Antibody Fv design against a UspA domain-containing protein from Actinomadura

Target (residues unprefixed): MSARLLLAVEDSPAALAAARYAVELARTLHAGITAVAVVPNGALVATATATATATAGTFDVPNGDGPTHPPARTVLGHIERLAHLEEVRLQTVRRSGDVARRVLDEARRVGPDLIVLGRAENSASADRAVLAPWVTRVLESAHQPVLVVPAEWRPRGSRPARGPLGRPGS

Starting Fv (heavy chain H:, light chain L:, each numbered sequentially): VH: EVQLLESGGGLVQPGGSLRLSCAASGFTFSDVDMGWVRQAPGKGLEWVSSIYGFSGKTYYADSVKGRFTISRDNSKNTLYLQMNSLRAEDTAVYYCAKTDPYNPSRGFDYWGQGTLVTVSS VL: DIQMTQSPSSLSASVGDRVTITCRASQYVDNDLNWYQQKPGKAPKLLIYSASNLQSGVPSRFSGSGSGTDFTLTISSLQPEDFATYYCQQYYSDVKTFGQGTKVEIK

Folding the sequences together gives this model.
Amino acid sequence: MSARLLLAVEDSPAALAAARYAVELARTLHAGITAVAVVPNGALVATATATATATAGTFDVPNGDGPTHPPARTVLGHIERLAHLEEVRLQTVRRSGDVARRVLDEARRVGPDLIVLGRAENSASADRAVLAPWVTRVLESAHQPVLVVPAEWRPRGSRPARGPLGRPGS
Amino acid sequence: EVQLLESGGGLVQPGGSLRLSCAASGFTFSDVDMGWVRQAPGKGLEWVSSIYGFSGKTYYADSVKGRFTISRDNSKNTLYLQMNSLRAEDTAVYYCAKTDPYNPSRGFDYWGQGTLVTVSS
Amino acid sequence: DIQMTQSPSSLSASVGDRVTITCRASQYVDNDLNWYQQKPGKAPKLLIYSASNLQSGVPSRFSGSGSGTDFTLTISSLQPEDFATYYCQQYYSDVKTFGQGTKVEIK
Repeated sequence: MSARLLLAVEDSPAALAAARYAVELARTLHAGITAVAVVPNGALVATATATATATAGTFDVPNGDGPTHPPARTVLGHIERLAHLEEVRLQTVRRSGDVARRVLDEARRVGPDLIVLGRAENSASADRAVLAPWVTRVLESAHQPVLVVPAEWRPRGSRPARGPLGRPGS
Repeated sequence: EVQLLESGGGLVQPGGSLRLSCAASGFTFSDVDMGWVRQAPGKGLEWVSSIYGFSGKTYYADSVKGRFTISRDNSKNTLYLQMNSLRAEDTAVYYCAKTDPYNPSRGFDYWGQGTLVTVSS
Repeated sequence: DIQMTQSPSSLSASVGDRVTITCRASQYVDNDLNWYQQKPGKAPKLLIYSASNLQSGVPSRFSGSGSGTDFTLTISSLQPEDFATYYCQQYYSDVKTFGQGTKVEIK
């Protein structure tokens, strides 16, 4: 039985970093990814009349490359392309409502080995160390290990990671 | 091209047992959440049980909990409902239904034709 | 369990009428509500999912609205093929209860 990762997806730098990390990890583990795209109710009402409807609809078209593919600049568009290039099995699931509730609902439904999410910051605070409330609630309630990826995380773009060989100093 | 074909219904005495089957085709069965919904003659729809595709977790209506068992055999693309300790109020048409694995919020997007279970002395 | 109460239990209407059916949940269900249509002797058919989204192949005269506890299915101009029984269903919990149904009959 192959390992499965659950990735929480929303359009933010932290979610983008988490998506990149999840694809690299899934490739290494030969795992599949279920990506749950959650649009928060509060943010959804204020910003989402056009955007959330279009985003939610674009991932529901399983019959090829119809006009509903997510825009390439969105986190979902990015992970779909990256998973395709890295030959990682990806399933996307769309939800609306409370982000923590829907992530935990999907974890019960899918039974993943690991939940991956971005270190989303509290938008009401200038301190980047303060977690968004939904991140804290997932951490408090999940029955699976949870991996939190900081928005600043970057892959090692100049060279591949090496195993036991290590690298000399300067 | 999706098909859900229920079988195993029939006449049974109170206290008896029956196993319903639902043969599935036209989709990747193992990824799909499935359920049973029943309808007593002249009555409304009643959700009976569901099983999640990936986790295999099962849930039951209070009216059947402890007496019915939902299960699946992914090698045969078949969903089952084992019904024990049957009662007259279990008399109904039993529908097999599936969800959309890409958008579970669509609930039961495809239903079989149903199979009749009659519990009578 | 979350109770779903539909209103009215039945109604009579003429072709061309605007028909409104309500569904009330006994507790908060967000927008996790589906609407189904069932004709006599047939399996139910999904019409509306997530309170307001139209299932593929369903005519645009059908629409859904609401969130939380109060939901509405509207048929803007009733057609002969729309005489059927309509059910709401919540899936907010893992116990996925249906409303009792609303029968729409020809006047």

All structures and outcomes here are computed predictions, judged at the binding interface, rather than measurements.

1. H:Ser55 to Arg and H:Tyr59 to Leu, both in CDR-H2. The serine hydrogen-bonds to the backbone of target Arg108 and Arg109, while the tyrosine grazes Arg108. The variant ranks far worse than the starting design, which remains the incumbent. No reliable pose emerges. A long cation may fit poorly beside these helical arginines, though either substitution could be responsible.

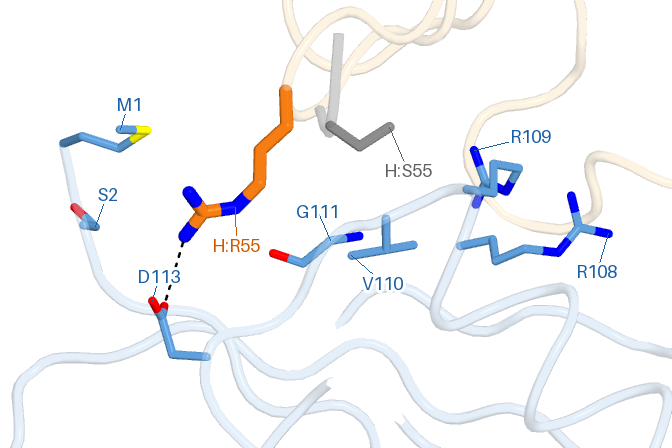
H:Ser55 to Arg near target Arg108, Arg109 and Val110, with the old side chain gray, the new one orange and target residues blue. Here and below, any dashes link polar atoms that lie close in one sampled model; the text goes by what most predictions agree on, which may be fewer bonds.

2. L:Tyr92 to Thr, in CDR-L3. The tyrosine packs against helical Arg101 and hydrogen-bonds to it. Ranking better, this variant becomes the incumbent. Threonine keeps a hydrogen bond to Arg101, and the pose shifts, adding salt bridges from L:Asp30 to Arg101 and H:Asp31 to Arg89. The smaller side chain probably allows this repositioning.

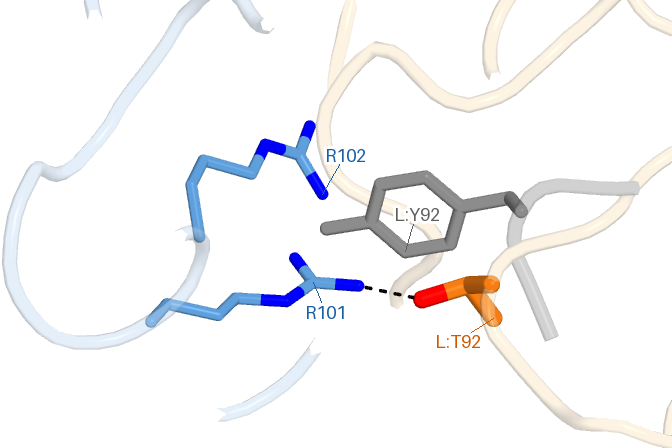
L:Tyr92 to Thr beside target Arg101 and Arg102.

3. H:Asp33 to Glu in CDR-H1 and L:Asn53 to Tyr in CDR-L2. The aspartate forms a salt bridge with Arg109, and the asparagine has no consistent target contact. The pair ranks far worse. Its placement on the target is uncertain. Glutamate preserves the charge, so its extra length or the tyrosine's bulk may be at fault.

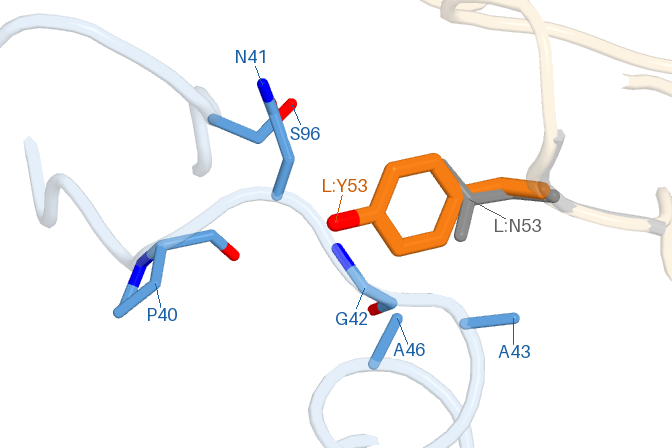
L:Asn53 to Tyr, overlaid on the incumbent's pose near target Pro40, Asn41 and Gly42.

4. H:Asn103 to Leu, in CDR-H3. The asparagine only brushes Arg94. This substitution alone ranks far worse, leaving no dependable pose. So slight a contact does not explain the result, but asparagine may support a loop shape that leucine cannot.

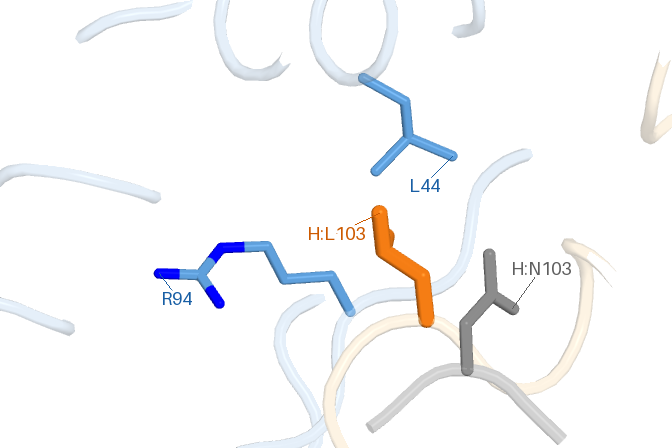
H:Asn103 to Leu near target Leu44 and Arg94.

5. H:Tyr52 to Trp in CDR-H2 and L:Asn31 to Trp in CDR-L1. The tyrosine lies against Arg109, and the asparagine hydrogen-bonds to Asn41, Ser96 and Arg102. Together they rank far worse. The prediction settles on no clear arrangement, perhaps because one or both indole rings are too large.

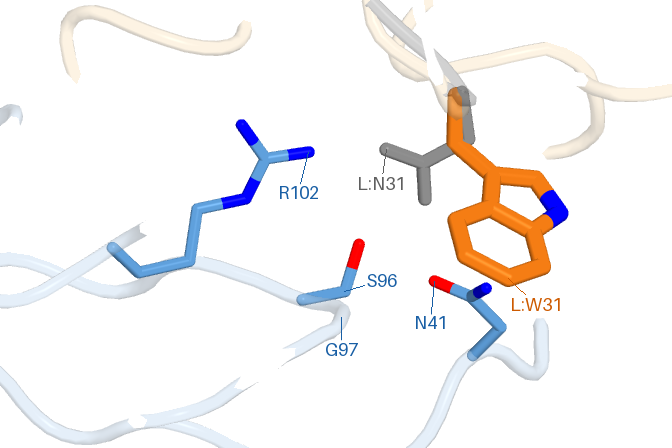
L:Asn31 to Trp, overlaid on the incumbent's pose near target Asn41, Ser96 and Arg102.

6. H:Tyr102 to Leu and H:Pro104 to Ser, both in CDR-H3. The tyrosine makes a backbone-to-backbone hydrogen bond with strand residue Arg94, and the proline packs against Val93 and Arg109. The result ranks worse. In a shifted pose, leucine only skims Thr92 and Arg94, and serine skims Arg95 and Arg109. Losing proline's rigid, nonpolar ring plausibly loosens the loop, although leucine may contribute.

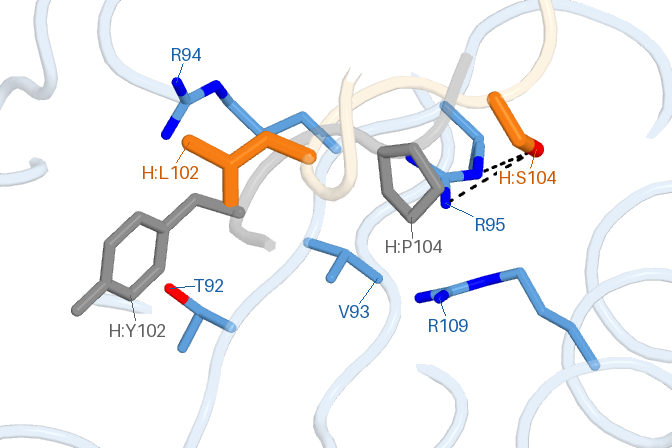
H:Tyr102 to Leu and H:Pro104 to Ser beside target Thr92 through Arg95 and Arg109.

7. H:Ser55 to Asp. The serine hydrogen-bonds to the backbone of Arg109. The variant ranks far worse and has no trustworthy pose. Despite the nearby arginines, an acid does not suit this site. The likely need is a small hydroxyl that can donate to a backbone carbonyl, which a carboxylate would repel.

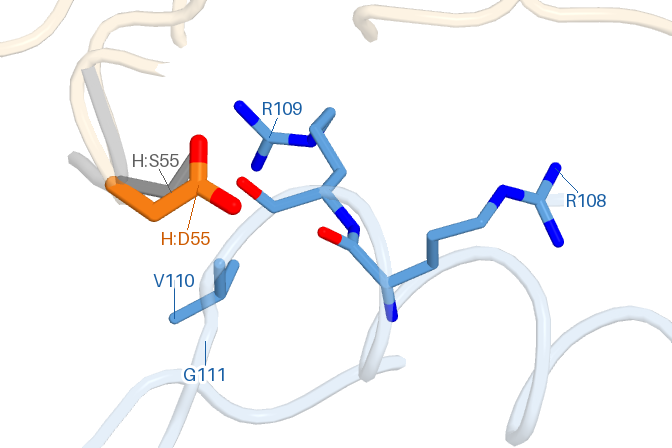
H:Ser55 to Asp, overlaid on the incumbent's pose near target Arg108 through Gly111.

8. H:Ser55 to Tyr and L:Thr92 to Trp. The old residues hydrogen-bond to the Arg109 backbone and to Arg101, respectively. These two rank far worse than the incumbent. No convincing complex is predicted, and either large ring could crowd a site where a compact hydroxyl fits.

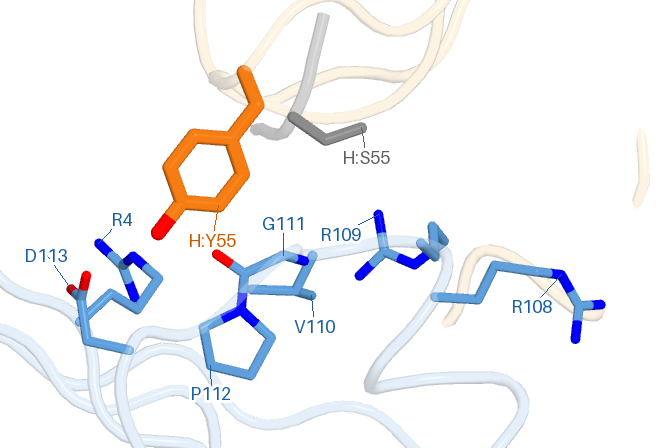
H:Ser55 to Tyr, overlaid on the incumbent's pose near target Arg4, Arg109 and Val110.

9. H:Ser105 to Asp in CDR-H3 and L:Tyr91 to Arg in CDR-L3. The serine lightly touches Arg94 and Arg95, while the tyrosine makes no lasting contact. The pair ranks better and both are carried forward. H:Asp105 packs against Arg95, forms a salt bridge with it, and hydrogen-bonds to the Ser96 side chain and backbone. The pose shifts, adding packing on Gln91, Arg95 and Arg109 but losing the bridges from H:Asp31 to Arg89 and L:Asp30 to Arg102. Since L:Arg91 brings a like charge near Arg95, the aspartate is the likelier benefit, though it is not tested alone.

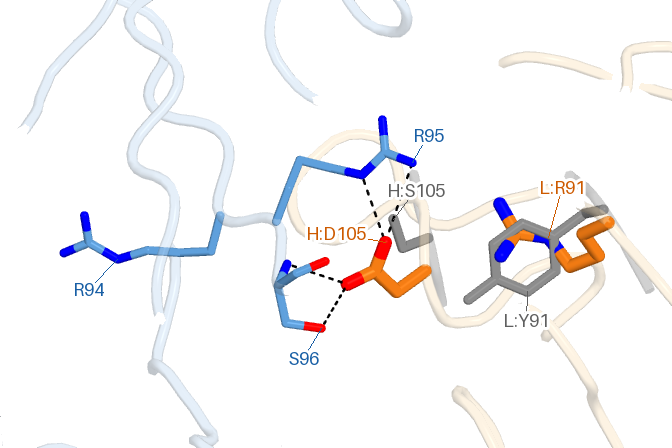
H:Ser105 to Asp and L:Tyr91 to Arg beside target Arg94, Arg95 and Ser96.

10. H:Ser55 to Pro and L:Asp94 to Leu, the latter in CDR-L3. The serine bonds to the Arg109 backbone, and the aspartate forms a salt bridge with Arg108. The ranking is far worse, with the pose unresolved. Proline lacks both a hydroxyl and a backbone NH, and leucine has no charge, so either loss could matter.

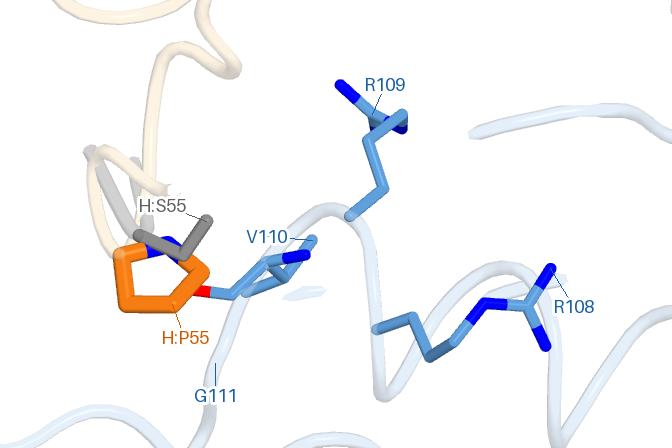
H:Ser55 to Pro, overlaid on the incumbent's pose near target Arg108 through Gly111.

11. H:Tyr52 to His and H:Asp105 to Glu. The tyrosine rests against Arg108 and Arg109, and the aspartate engages Arg95 and Ser96. This combination ranks far worse. Histidine packs only against Arg109, while glutamate keeps the Ser96 hydrogen bonds but loses the Arg95 salt bridge. The pose moves and H:Pro104 leaves Arg109, suggesting that the smaller ring, the longer acid or both disturb the fit.

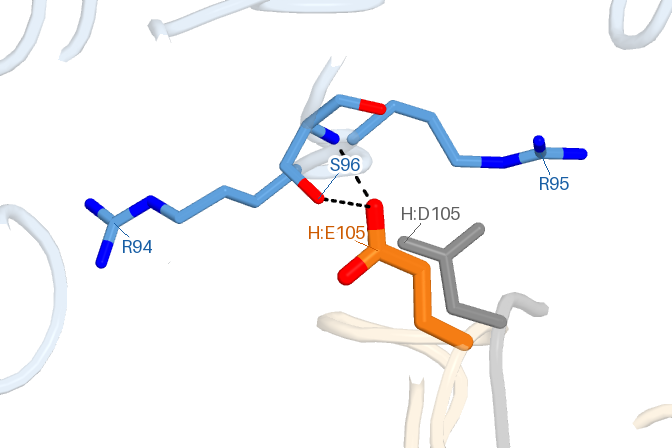
H:Asp105 to Glu beside target Arg94, Arg95 and Ser96.

12. H:Tyr102 to Asn and L:Asn31 to Phe. The tyrosine packs against Gln91 and pairs its backbone with Arg94, and the asparagine hydrogen-bonds to loop residue Asn41. The variant ranks better and takes over as incumbent. H:Asn102 keeps the Arg94 pairing and adds a hydrogen bond to the Thr92 backbone, as an amide readily can at a strand edge. L:Phe31 packs against Asn41, and the shifted pose relieves the like-charge contact between L:Arg91 and Arg95. Any of these may help.

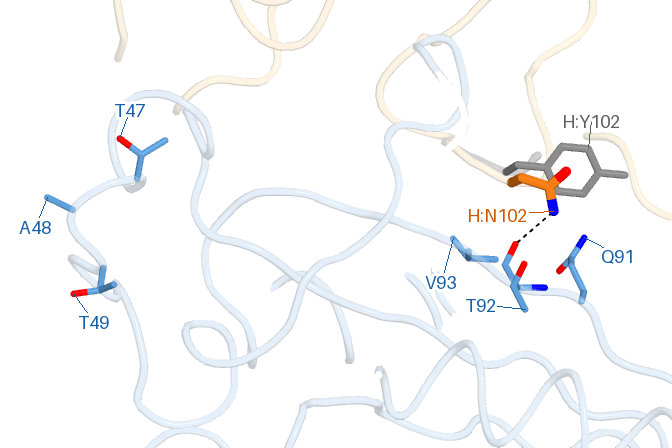
H:Tyr102 to Asn near target Gln91, Thr92 and Val93.

13. H:Asn102 to Ile and L:Asp94 to Ser. The asparagine bonds to the backbones of Thr92 and Arg94, and the aspartate pairs with Arg108. The outcome is a far worse rank. Isoleucine keeps only the Arg94 bond, serine hardly reaches Arg108, and the pose shifts, costing H:Ser55 a backbone bond to Val110. These polar losses probably outweigh new H:Tyr52 packing on Arg108.

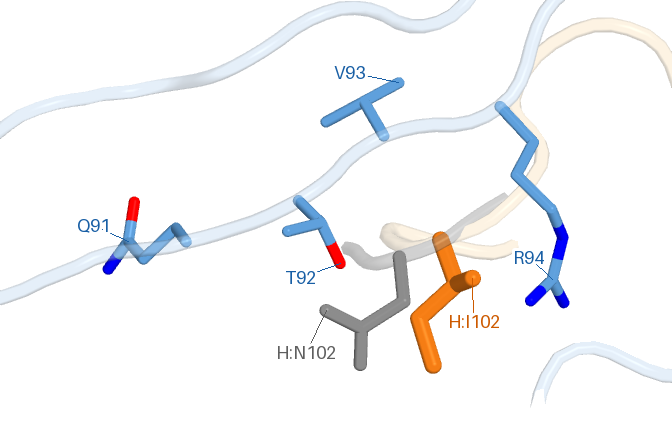
H:Asn102 to Ile beside target Gln91 through Arg94.

14. H:Gly53 to Ala in CDR-H2 and H:Asp105 to Ser. The glycine has no regular target contact, whereas the aspartate holds Arg95 and Ser96. The pair ranks worse. Neither new residue engages the target consistently, although H:Pro101 gains a backbone hydrogen bond to Gln91 and L:Asp30 a salt bridge to Arg102. The lost aspartate contacts are the likeliest cause, but alanine could also strain its loop.

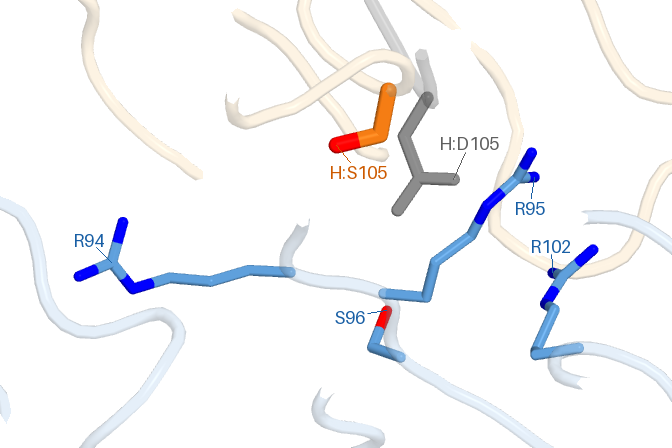
H:Asp105 to Ser near target Arg95, Ser96 and Arg102.

15. H:Phe54 to Pro in CDR-H2 and H:Asp105 to Gln. The phenylalanine packs against Arg4, Gln91 and Val110, and the aspartate contacts Arg95 and Ser96. The ranking is about level, so the incumbent stays. Proline packs against Arg109 and Val110, while glutamine keeps the Arg95 packing and the Ser96 backbone bond. The Arg95 salt bridge and the H:Ser55 backbone bond to Val110 go. New contacts from H:Asp31 and H:Pro101 to Gln91, and from L:Asp30 to Arg102, may compensate.

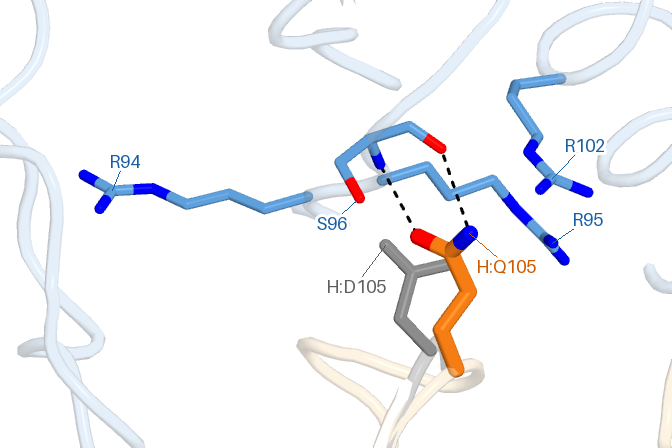
H:Asp105 to Gln near target Arg95, Ser96 and Arg102.

16. H:Asp33 to Ile and H:Pro104 to Thr. The aspartate packs and forms a salt bridge with Arg109, and the proline nestles against Val93, Arg95 and Arg109. The design ranks far worse and cannot be placed with confidence. Changing two partners of Arg109 at once may undermine that anchor.

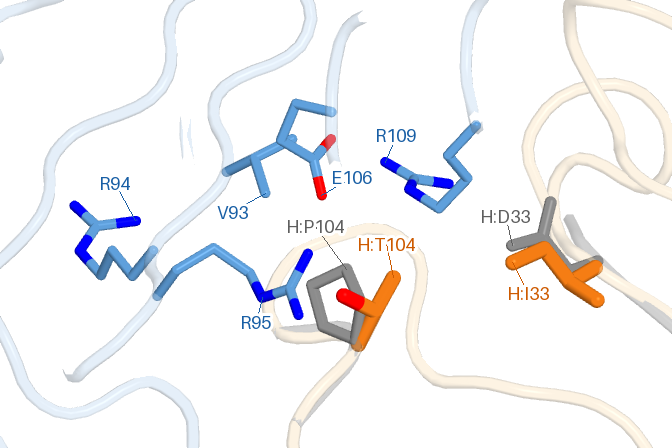
H:Pro104 to Thr and H:Asp33 to Ile, overlaid on the incumbent's pose near target Val93, Arg95 and Arg109.

17. H:Pro104 to Phe and L:Thr92 to Ser. The proline contacts Val93, Arg95 and Arg109, and the threonine hydrogen-bonds to Arg101. Against the incumbent, this ranks far worse. Serine keeps the Arg101 bond. Phenylalanine packs against both of proline's arginines and pairs its backbone with Arg94, but loses Val93. Although L:Asp30 gains a bridge to Arg102, H:Asp105 loses its bridge to Arg95 and H:Ser55 its backbone bond to Val110. The larger ring is the likelier culprit.

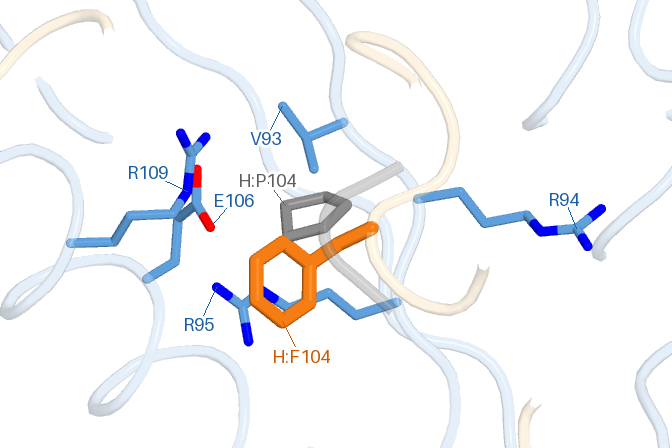
H:Pro104 to Phe among target Val93, Arg94, Arg95 and Arg109.

The best design comes from trial 12 and ranks far better than the start, with a confidently predicted interface. It carries H:Tyr102 to Asn, H:Ser105 to Asp, L:Asn31 to Phe, L:Tyr91 to Arg and L:Tyr92 to Thr.

Final Fv: VH: EVQLLESGGGLVQPGGSLRLSCAASGFTFSDVDMGWVRQAPGKGLEWVSSIYGFSGKTYYADSVKGRFTISRDNSKNTLYLQMNSLRAEDTAVYYCAKTDPNNPDRGFDYWGQGTLVTVSS VL: DIQMTQSPSSLSASVGDRVTITCRASQYVDFDLNWYQQKPGKAPKLLIYSASNLQSGVPSRFSGSGSGTDFTLTISSLQPEDFATYYCQQRTSDVKTFGQGTKVEIK

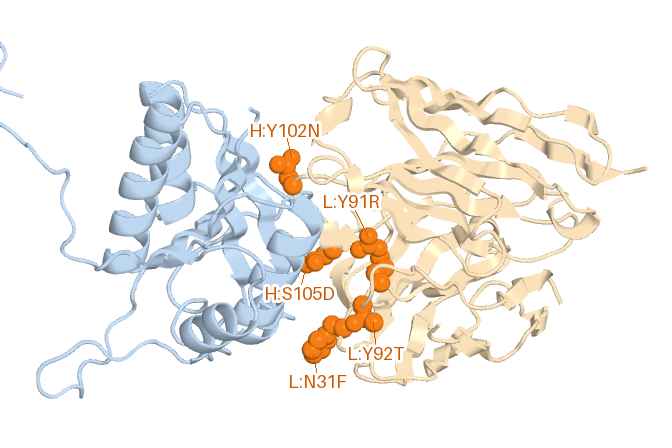
The final complex, with the target pale blue, the binder pale orange and side chains that differ from the start shown as orange spheres.

The predictions favor short acids facing this target's arginines: H:Asp33 at Arg109, H:Asp105 at Arg95, L:Asp94 at Arg108, L:Asp30 at Arg101, and L:Asp32 at Arg101 and Arg102. They also favor compact polar groups, with H:Ser55 at the helix backbone, H:Asn102 along the strand edge and L:Thr92 at Arg101. Packing comes from H:Pro104 between strand and helix, H:Tyr52 on Arg109, H:Phe54 on Arg4, Gln91 and Val110, and L:Phe31 on Asn41. There is some latitude, since proline at H:54 with glutamine at H:105 ranks about level.

The clearest substitutions to avoid are H:Ser55 to Asp and H:Asn103 to Leu, each damaging alone. Paired trials also argue, less directly, against other replacements of H:Ser55, replacing H:Pro104 or H:Tyr52, removing the charge at H:33 or L:94, lengthening the aspartates at H:33 or H:105, and putting tryptophan at L:31 or L:92.